# Antibody substitutions against an Actinomycetes reactive intermediate/imine deaminase

Target deaminase: MTDRIAVSTTDAPPPAHTFSQGVRRGPFLQVSGQGPVDPATSEYLHAGDVKAQTIRTLQNVEAILAAGGATFDDVMMLRVYLTTRDDFGLMNEAYGEFVGARVASGVLPARTTVFTGLPREEMLVEIDALAVLA

Starting antibody Fv, numbered sequentially along each chain: VH: EVQLVESGGGLVQPGGSLRLSCAASGFTSKDLDMHWVRQAPGKGLEWVAYIDEAEDFRSYADSVKGRFTISADTSKNTAYLQMNSLRAEDTAVYYCARNRGPSGVFMKYWGQGTLVTVSS VL: DIQMTQSPSSLSASVGDRVTITCRASQSIDIWLAWYQQKPGKAPKLLIYSTDRLESGVPSRFSGSRSGTDFTLTISSLQPEDFATYYCQQVNHATGTWTFGQGTKVEIK

Modelled complex:
């Protein structure tokens, strides 16, 4: 049984609470839910702009994937959490552009999108990821 | 421009109670997160408690669990430390501190401290 | 519970000296450690966060590093304003708590 290890990088925001940025066991890498947070300052960015927030959030997911030895081509599942249905179209535009450019194989990750409350008022989107490395 | 101001310190008997306040100003986030850190005279820093109001998260050092309660009032941008069953070893300067950013974990912003003296 | 053991507890040094302070964690704490400077009668000041990242406005003579559970603060050439007490501080994500080291007082030789 391969040990379970924390995956950490300063290219993504530190964990705010009792969780890791990512957790890896064997080929499995789970990336914790990320928000539109600046890795250097820990400030929330792009208030009111869900497209820009989606990009920043996916950049944080990407940094943690890279720290675990993965890319978006290794991602099996992305979960997207939005605070309102009104943001769905704009999130889809940003998500499609960002993820599409990073999946060289052409096989897009599975995805679930839900509408829910998030921890901060300024936070419009949260995204987590599960990757499986070859 | 950001500022933290502690108040409520003073002299109190062992077994007594005291409530400290920490007023925050100049921060852009309306959600309140705050640490309390204390320093006994001539001693080192000791972390006491933390609240993240947005995520309804509170934590305490083992030395104060069951006796101290941290809370916040966002309408006043103020965090509180309710200290009960005070002991002589609780005598310290109490600082409030706030993280670099709302999701940060490193204490960038500090108040100037308020003295609590627990003495018979 | 994670305990942080700082060494030395105090040291004497001259202006221009290279100063090294070590903080050892009782168990693995990953990269989430900070260093603070405190002068008498003042609140602590954040110097370094996340092991080796310099806070804005902190001189480049300060640096941080890690080897396993040992974390090191280095002052490459000590200046008069650097005589102070230094604290490491780690974040225990398993318990959501923070722990300071005991401190290291840097004094004029």
């Amino acid at each position: 049984m391969t040990d379970r290890i924390a995956v950490s990088t300063t290219d993504a925001p530190p964990p705010a609470h009792t969780f890791s940025q990512g957790v890896r066991r064997g080929p499995f890498l789970q990336v914790s839910g990320q928000g539109p947070v600046d890795p250097a300052t820990s400030e929330y960015l792009h208030a009111g702009d869900v497209k820009a927030q989606t990009i920043r959030t996916l950049q944080n997911v990407e940094a943690i994937l890279a720290a675990g030895g993965a890319t978006f081509d290794d991602v099996m599942m992305l979960r997207v959490y939005l605070t309102t249905r009104d943001d769905f179209g704009l999130m889809n535009e940003a998500y499609g552009e960002f993820v599409g450019a990073r999946v060289a194989s052409g096989v897009l990750p599975a995805r679930t999108t839900v509408f829910t409350g998030l921890p901060r008022e300024e936070m419009l989107v949260e995204i987590d990821a599960l990757a499986v490395l070859a | 421009e950001v500022q933290l101001v502690e108040s409520g310190g003073g002299l109190v008997q062992p077994g007594g109670s005291l409530r400290l306040s920490c007023a925050a100003s100049g921060f852009t986030s309306k959600d309140l997160d705050m640490h309390w850190v204390r320093q006994a005279p001539g001693k080192g820093l000791e972390w006491v408690a933390y609240i993240d109001e947005a995520e309804d998260f509170r934590s305490y050092a083992d030395s104060v669990k069951g006796r101290f309660t941290i809370s916040a009032d966002t309408s006043k941008n103020t965090a509180y430390l309710q200290m009960n069953s005070l002991r002589a070893e609780d005598t310290a300067v109490y600082y409030c501190a706030r993280n670099r950013g709302p999701s940060g974990v490193f204490m960038k912003y500090w108040g100037q401290g308020t003295l609590v003296t627990v003495s018979s | 519970d994670i305990q942080m053991t700082q060494s030395p507890s105090s040291l004497s040094a001259s202006v221009g000296d290279r100063v090294t302070i070590t903080c050892r964690a009782s168990q693995s704490i990953d990269i989430w450690l900070a260093w603070y400077q405190q002068k008498p009668g003042k609140a602590p000041k954040l110097l370094i966060y996340s092991t080796d990242r310099l806070e804005s406005g902190v001189p480049s003579r300060f640096s941080g590093s890690r080897s396993g559970t040992d974390f090191t603060l280095t002052i490459s050439s000590l200046q008069p304003e650097d005589f102070a007490t230094y604290y490491c501080q780690q974040v225990n994500h398993a318990t959501g708590t923070w722990t300071f080291g005991q401190g290291t007082k840097v004094e004029i030789k």

All structures and binding changes here were computed by a structure prediction model, not measured.

## Step 1: heavy G101A and F106I

In CDR-H3, Gly101 grazed target Thr41, Ser42 and Glu43, and Phe106 grazed target Pro14. Predicted affinity was essentially unchanged, so the starting design remained the baseline. Ala101 packed on target Glu43 and Ile106 made no steady contact, suggesting that Phe106's light touch mattered little.

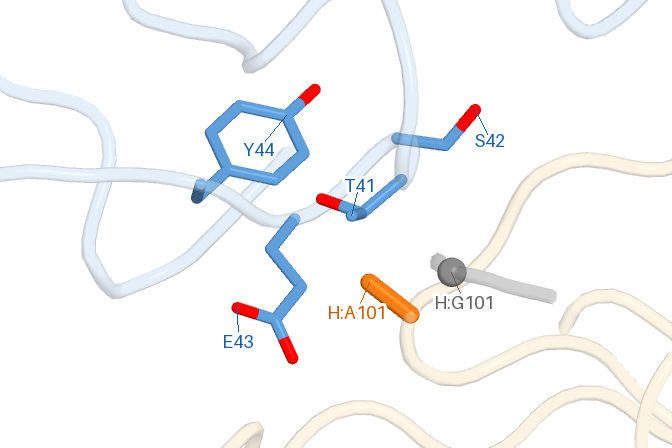
Heavy G101A near target Thr41 to Tyr44, with the old side chain gray, the new orange and target residues blue. The close-ups each come from a single predicted structure, whose polar contacts are dashed; the text goes by what most predictions agree on, which may be fewer bonds.

## Step 2: heavy A54G, S103Y and F106R; light R53F

Heavy Ala54 packed on target Arg120, Ser103 hydrogen-bonded to the target's Ser42 backbone, and Phe106 brushed its Pro14. Light Arg53 hydrogen-bonded to target Thr10. Predicted affinity fell sharply, and the baseline stood. The model could not place the variant reliably, so contacts offered no explanation.

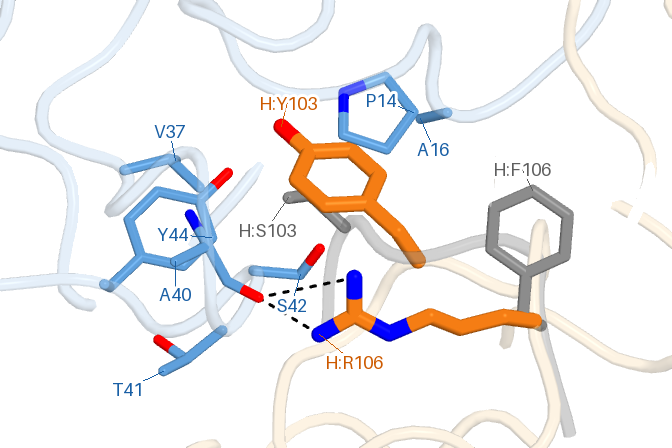
Heavy S103Y and F106R near target Pro14, Ser42 and Tyr44.

## Step 3: heavy R100P and S103A; light I29T and W32F

Heavy Arg100 and Ser103 hydrogen-bonded to the target backbone at Ala40 and Ser42, respectively. Light Ile29 had no steady contact, while Trp32 lay against target Pro14, Pro15 and Gln21. Predicted affinity held level, leaving the baseline in place. Phe32 kept those contacts and Ala103 met target Ala16. Both hydrogen bonds disappeared, so they were probably dispensable or compensated.

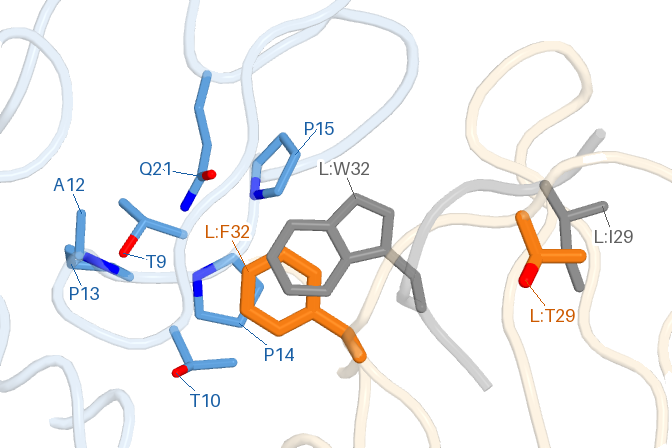
Light W32F and I29T near target Thr10, Pro14, Pro15 and Gln21.

## Step 4: heavy D52F; light I31P

Heavy Asp52, in CDR-H2, hydrogen-bonded to target His17 and formed a salt bridge with target Arg120. Light Ile31, in CDR-L1, packed on target Ser8 and Thr9. The variant was expected to be a stronger binder and became the baseline. Phe52 traded the polar bonds for packing on target Ala16 and His17, while Pro31 and light Trp32 both reached target Thr10. Proline may have stiffened the loop helpfully, though neither substitution was tested alone.

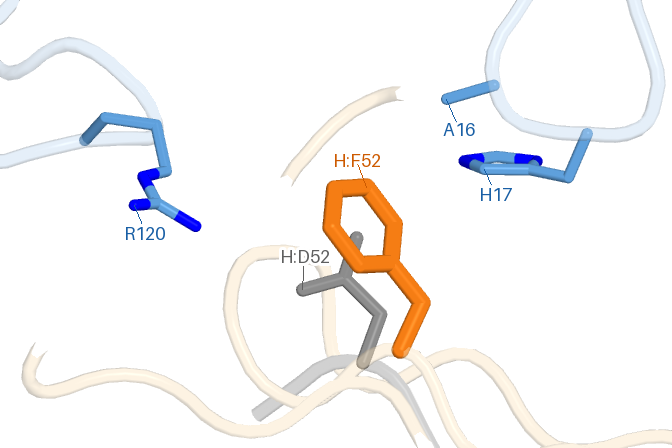
Heavy D52F beside target Ala16, His17 and Arg120.

## Step 5: heavy G101L, S103K and V105E; light W32E

Heavy Gly101 and Ser103 faced the target loop around Ser42. Heavy Val105 and light Trp32 covered the target's Pro14 region. Predicted affinity decreased greatly, and the variant was dropped. No dependable pose emerged; placing charges against a largely nonpolar, proline-rich patch may have been costly.

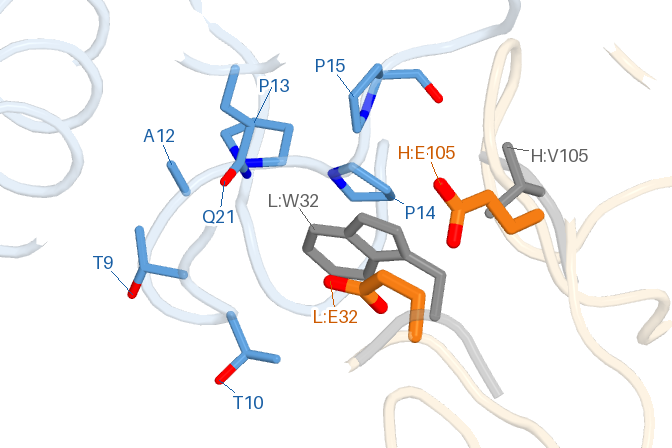
Light W32E and heavy V105E, overlaid on the earlier pose, near target Pro14, Pro15 and Gln21.

## Step 6: heavy D31Y, R100K and S103A; light V91I

Heavy Asp31 formed a salt bridge with target Arg120, Arg100 packed on target Thr41, and Ser103 touched target Ser42 and Tyr44. Light Val91 lacked steady contacts. Predicted affinity increased, making this the new baseline. Ala103 nestled against target Val37, Ser42 and Tyr44, with a backbone-to-backbone hydrogen bond to Ser42. Lys100 stayed on target Thr41, and Tyr31 only skimmed the Arg120 loop. Alanine's snug fit plausibly helped, although S103A had also been part of the neutral step 3.

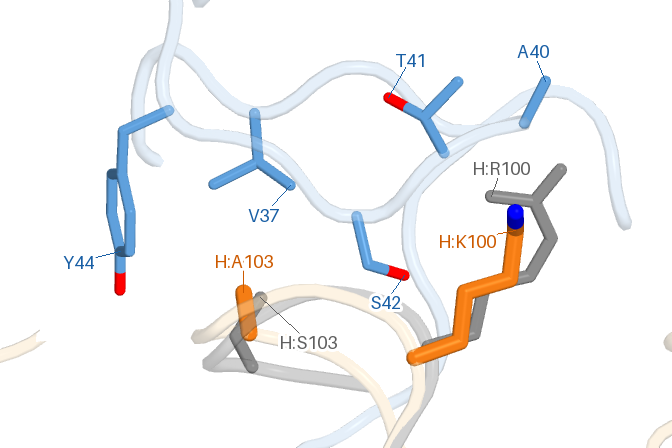
Heavy S103A and R100K near target Val37, Thr41, Ser42 and Tyr44.

## Step 7: heavy Y31D, F57L and G104D; light S50F

Heavy Tyr31 and Gly104 lightly touched the target around Arg120 and Ser42, respectively. Heavy Phe57 packed on target His17 and Thr18, and light Ser50 on target Thr10. The result was expected to be a much weaker binder and was discarded. Its placement was too uncertain to reveal why.

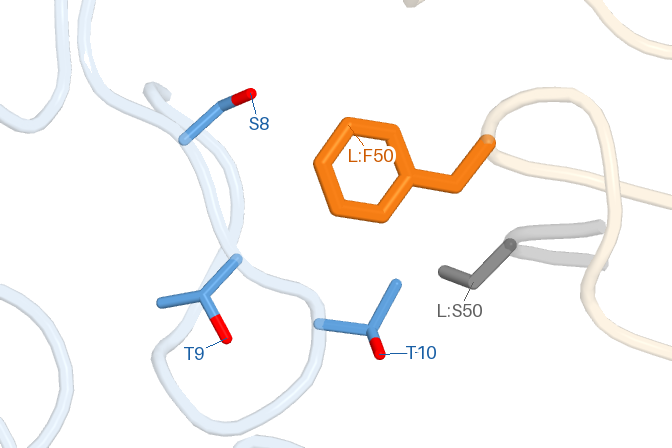
Light S50F beside target Ser8, Thr9 and Thr10.

## Step 8: heavy A103E, G104L and F106G; light Y49A

Heavy Ala103 sat against target Val37, Ser42 and Tyr44, while Gly104 and Phe106 made only glancing contacts. Light framework Tyr49 packed on target Ala40 and hydrogen-bonded to its backbone. A steep decrease in predicted affinity left the baseline unchanged. The model found no convincing arrangement, perhaps because larger residues crowded the CDR-H3 tip.

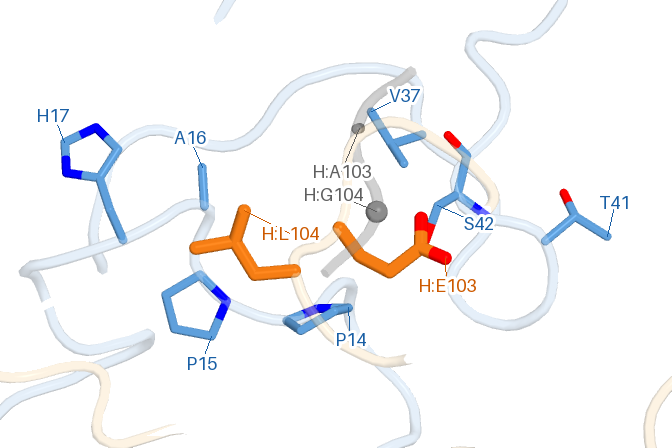
Heavy A103E and G104L, overlaid on the earlier pose, near target Ala16, Val37 and Ser42.

## Step 9: heavy Y31L, G101L and P102N; light Y49S

Heavy Pro102 packed on target Glu43 and Tyr44, its backbone hydrogen-bonding to target Arg120. Heavy Tyr31 and Gly101 were marginal contacts, and light Tyr49 held target Ala40. Predicted affinity dropped markedly, and nothing was kept. Leu101 reached target Glu43 and Arg120, but Ser49 lost Ala40, and heavy Ala103 lost target Val37 and its backbone bond. Removing proline's constraint may have reshaped the loop.

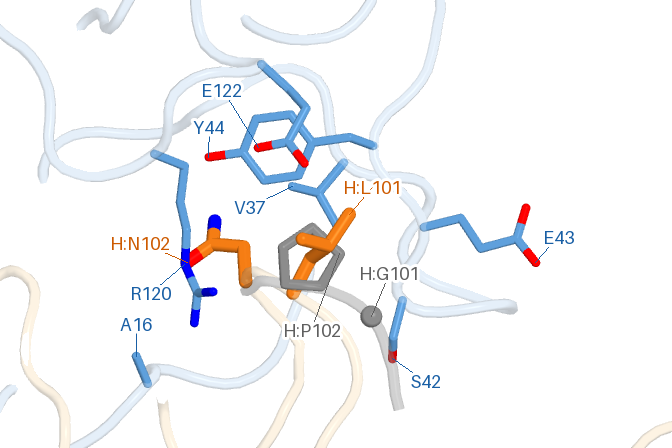
Heavy P102N and G101L near target Glu43, Tyr44 and Arg120, with the old binder overlaid on the new pose.

## Step 10: heavy P102V and G104Y

Pro102 rested on target Glu43 and Tyr44, and Gly104 brushed target Ser42. This pair was expected to give a far weaker binder, so the baseline stayed. Val102 took over Ala103's contact with target Val37 and its backbone bond to Ser42, while Tyr104 reached target Ala16, His17 and Arg120. The new contacts apparently could not offset a shifted loop.

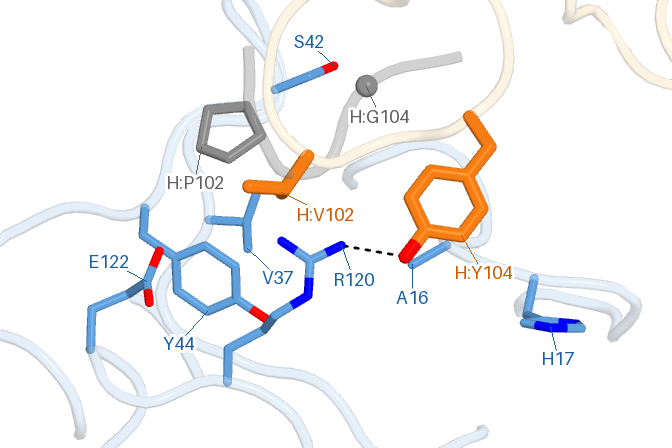
Heavy P102V and G104Y near target His17, Val37, Tyr44 and Arg120.

## Step 11: heavy F52E; light W32Q, Y49M and G96Y

Heavy Phe52 packed on target Ala16 and His17. Light Trp32 spanned target Thr9, Thr10, Pro14, Pro15 and Gln21, Tyr49 held target Ala40, and Gly96 grazed target Thr18. Predicted affinity decreased substantially, and the set was rejected. Glu52 formed a salt bridge with target Arg120, and Tyr96 contacted target Ala16 to Thr18. However, Gln32 kept only the prolines and Met49 scarcely reached Ala40, so lost aromatic packing probably outweighed the gains.

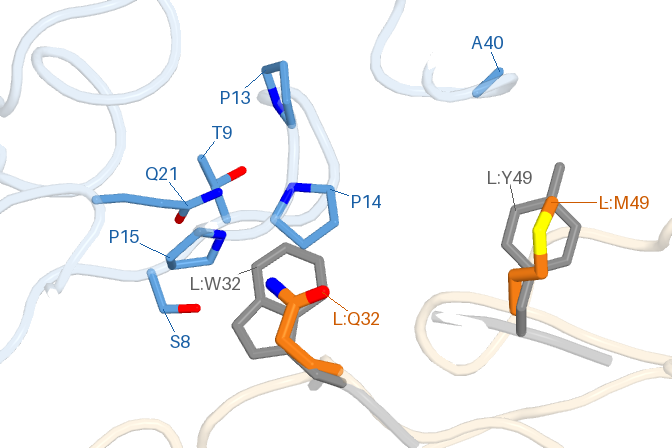
Light W32Q and Y49M near target Pro14, Pro15, Gln21 and Ala40.

## Step 12: heavy A54E and P102R; light S50G and G96A

Heavy Ala54 touched target Arg120, and Pro102 target Glu43 and Tyr44. Light Ser50 met target Thr10, and Gly96 skimmed target Thr18. Expected to be a much weaker binder, the variant was set aside. Although Glu54 paired with target Arg120, Arg102 took the Ser42 backbone bond from Ala103, again suggesting a displaced loop.

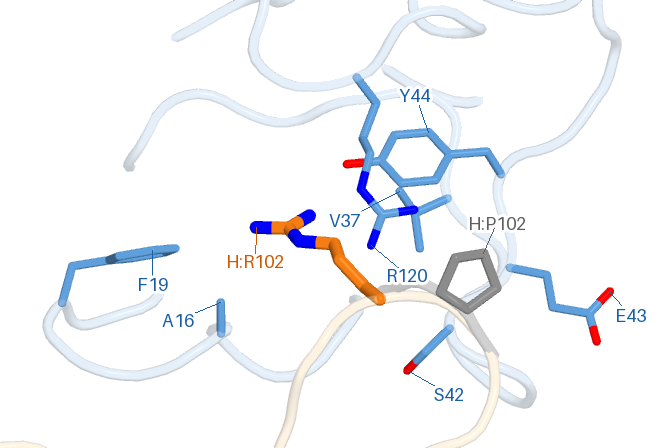
Heavy P102R near target Val37, Ser42, Tyr44 and Arg120.

## Step 13: heavy Y31P, F57Y and K100R; light R53V

Heavy Tyr31 skimmed the target's Arg120 loop, Phe57 covered target His17 and Thr18, and Lys100 touched target Thr41. Light Arg53 bridged target Thr10 and Ala40. Predicted affinity fell steeply, and the baseline was retained. Arg100 added hydrogen bonds to the target's Ala40 and Thr41 backbone, but Val53 lost contact and Tyr57 left Thr18. Heavy Lys30 also lost its salt bridge to target Glu121. These scattered losses may have added up.

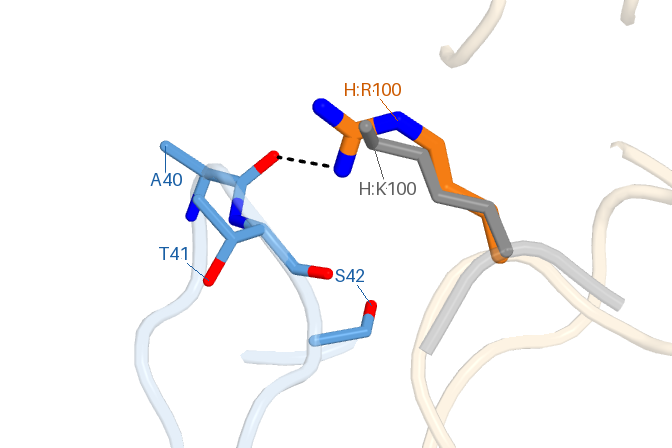
Heavy K100R beside target Ala40, Thr41 and Ser42.

## Step 14: heavy F52D and E53T; light I29T and D30T

Heavy Phe52 packed on target Ala16 and His17, and light Asp30 hydrogen-bonded to target Ser8. Heavy Glu53 and light Ile29 had no steady contacts. Predicted affinity increased, and all these substitutions were kept. Asp52 regained its hydrogen bond to target His17, heavy Tyr31 bonded to the target's Glu121 backbone, and light Thr30 only brushed Ser8. Removing acids elsewhere may have suited this acidic target. The reversal at heavy 52 hinted that light I31P had mattered more in step 4.

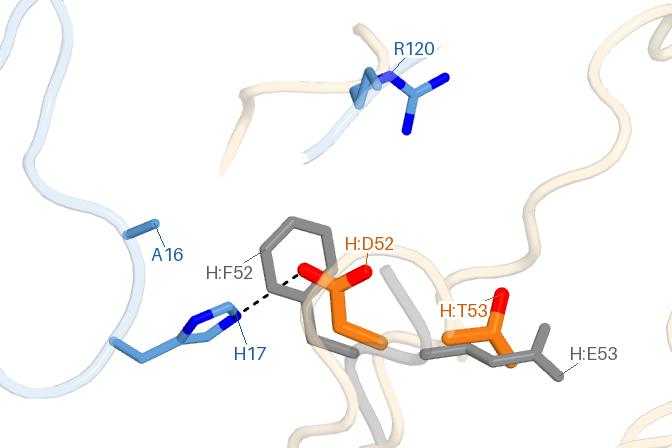
Heavy F52D and E53T near target Ala16, His17 and Arg120.

## The final design

Step 14 gave the best design, expected to be a far stronger binder than the start, with a confidently modelled interface. It carried heavy D31Y, E53T, R100K and S103A, and light I29T, D30T, I31P and V91I.

Final sequence: VH: EVQLVESGGGLVQPGGSLRLSCAASGFTSKYLDMHWVRQAPGKGLEWVAYIDTAEDFRSYADSVKGRFTISADTSKNTAYLQMNSLRAEDTAVYYCARNKGPAGVFMKYWGQGTLVTVSS VL: DIQMTQSPSSLSASVGDRVTITCRASQSTTPWLAWYQQKPGKAPKLLIYSTDRLESGVPSRFSGSRSGTDFTLTISSLQPEDFATYYCQQINHATGTWTFGQGTKVEIK

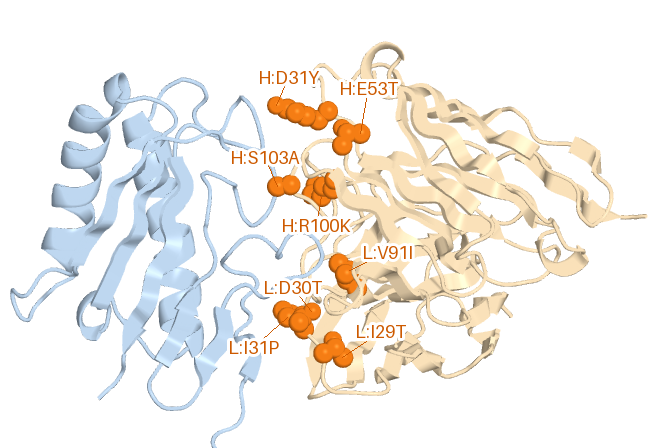
The final complex, with the target pale blue, the binder pale orange and side chains that differ from the start as orange spheres.

## What this target wants

The predictions favor a compact CDR-H3 tip, with heavy Pro102 and Ala103 against target Val37 and Ser42 to Tyr44, followed by Gly104. They favor an aromatic at light 32 and nonpolar heavy Val105 on the target's Pro14 patch. Light Pro31, Tyr49 and Arg53 suit the target's Thr10 and Ala40 region. Target His17 accepts aspartate or phenylalanine at heavy 52, alongside Phe57, while heavy Lys30 and Tyr31 engage target Glu121 and Arg120.

The predictions disfavor replacing heavy Pro102, bulk or charge at heavy 103 and 104, and losing the aromatics at light 32 and 49. New salt bridges to target Arg120 did not rescue such variants. Because substitutions always came in groups, each preference remains an inference.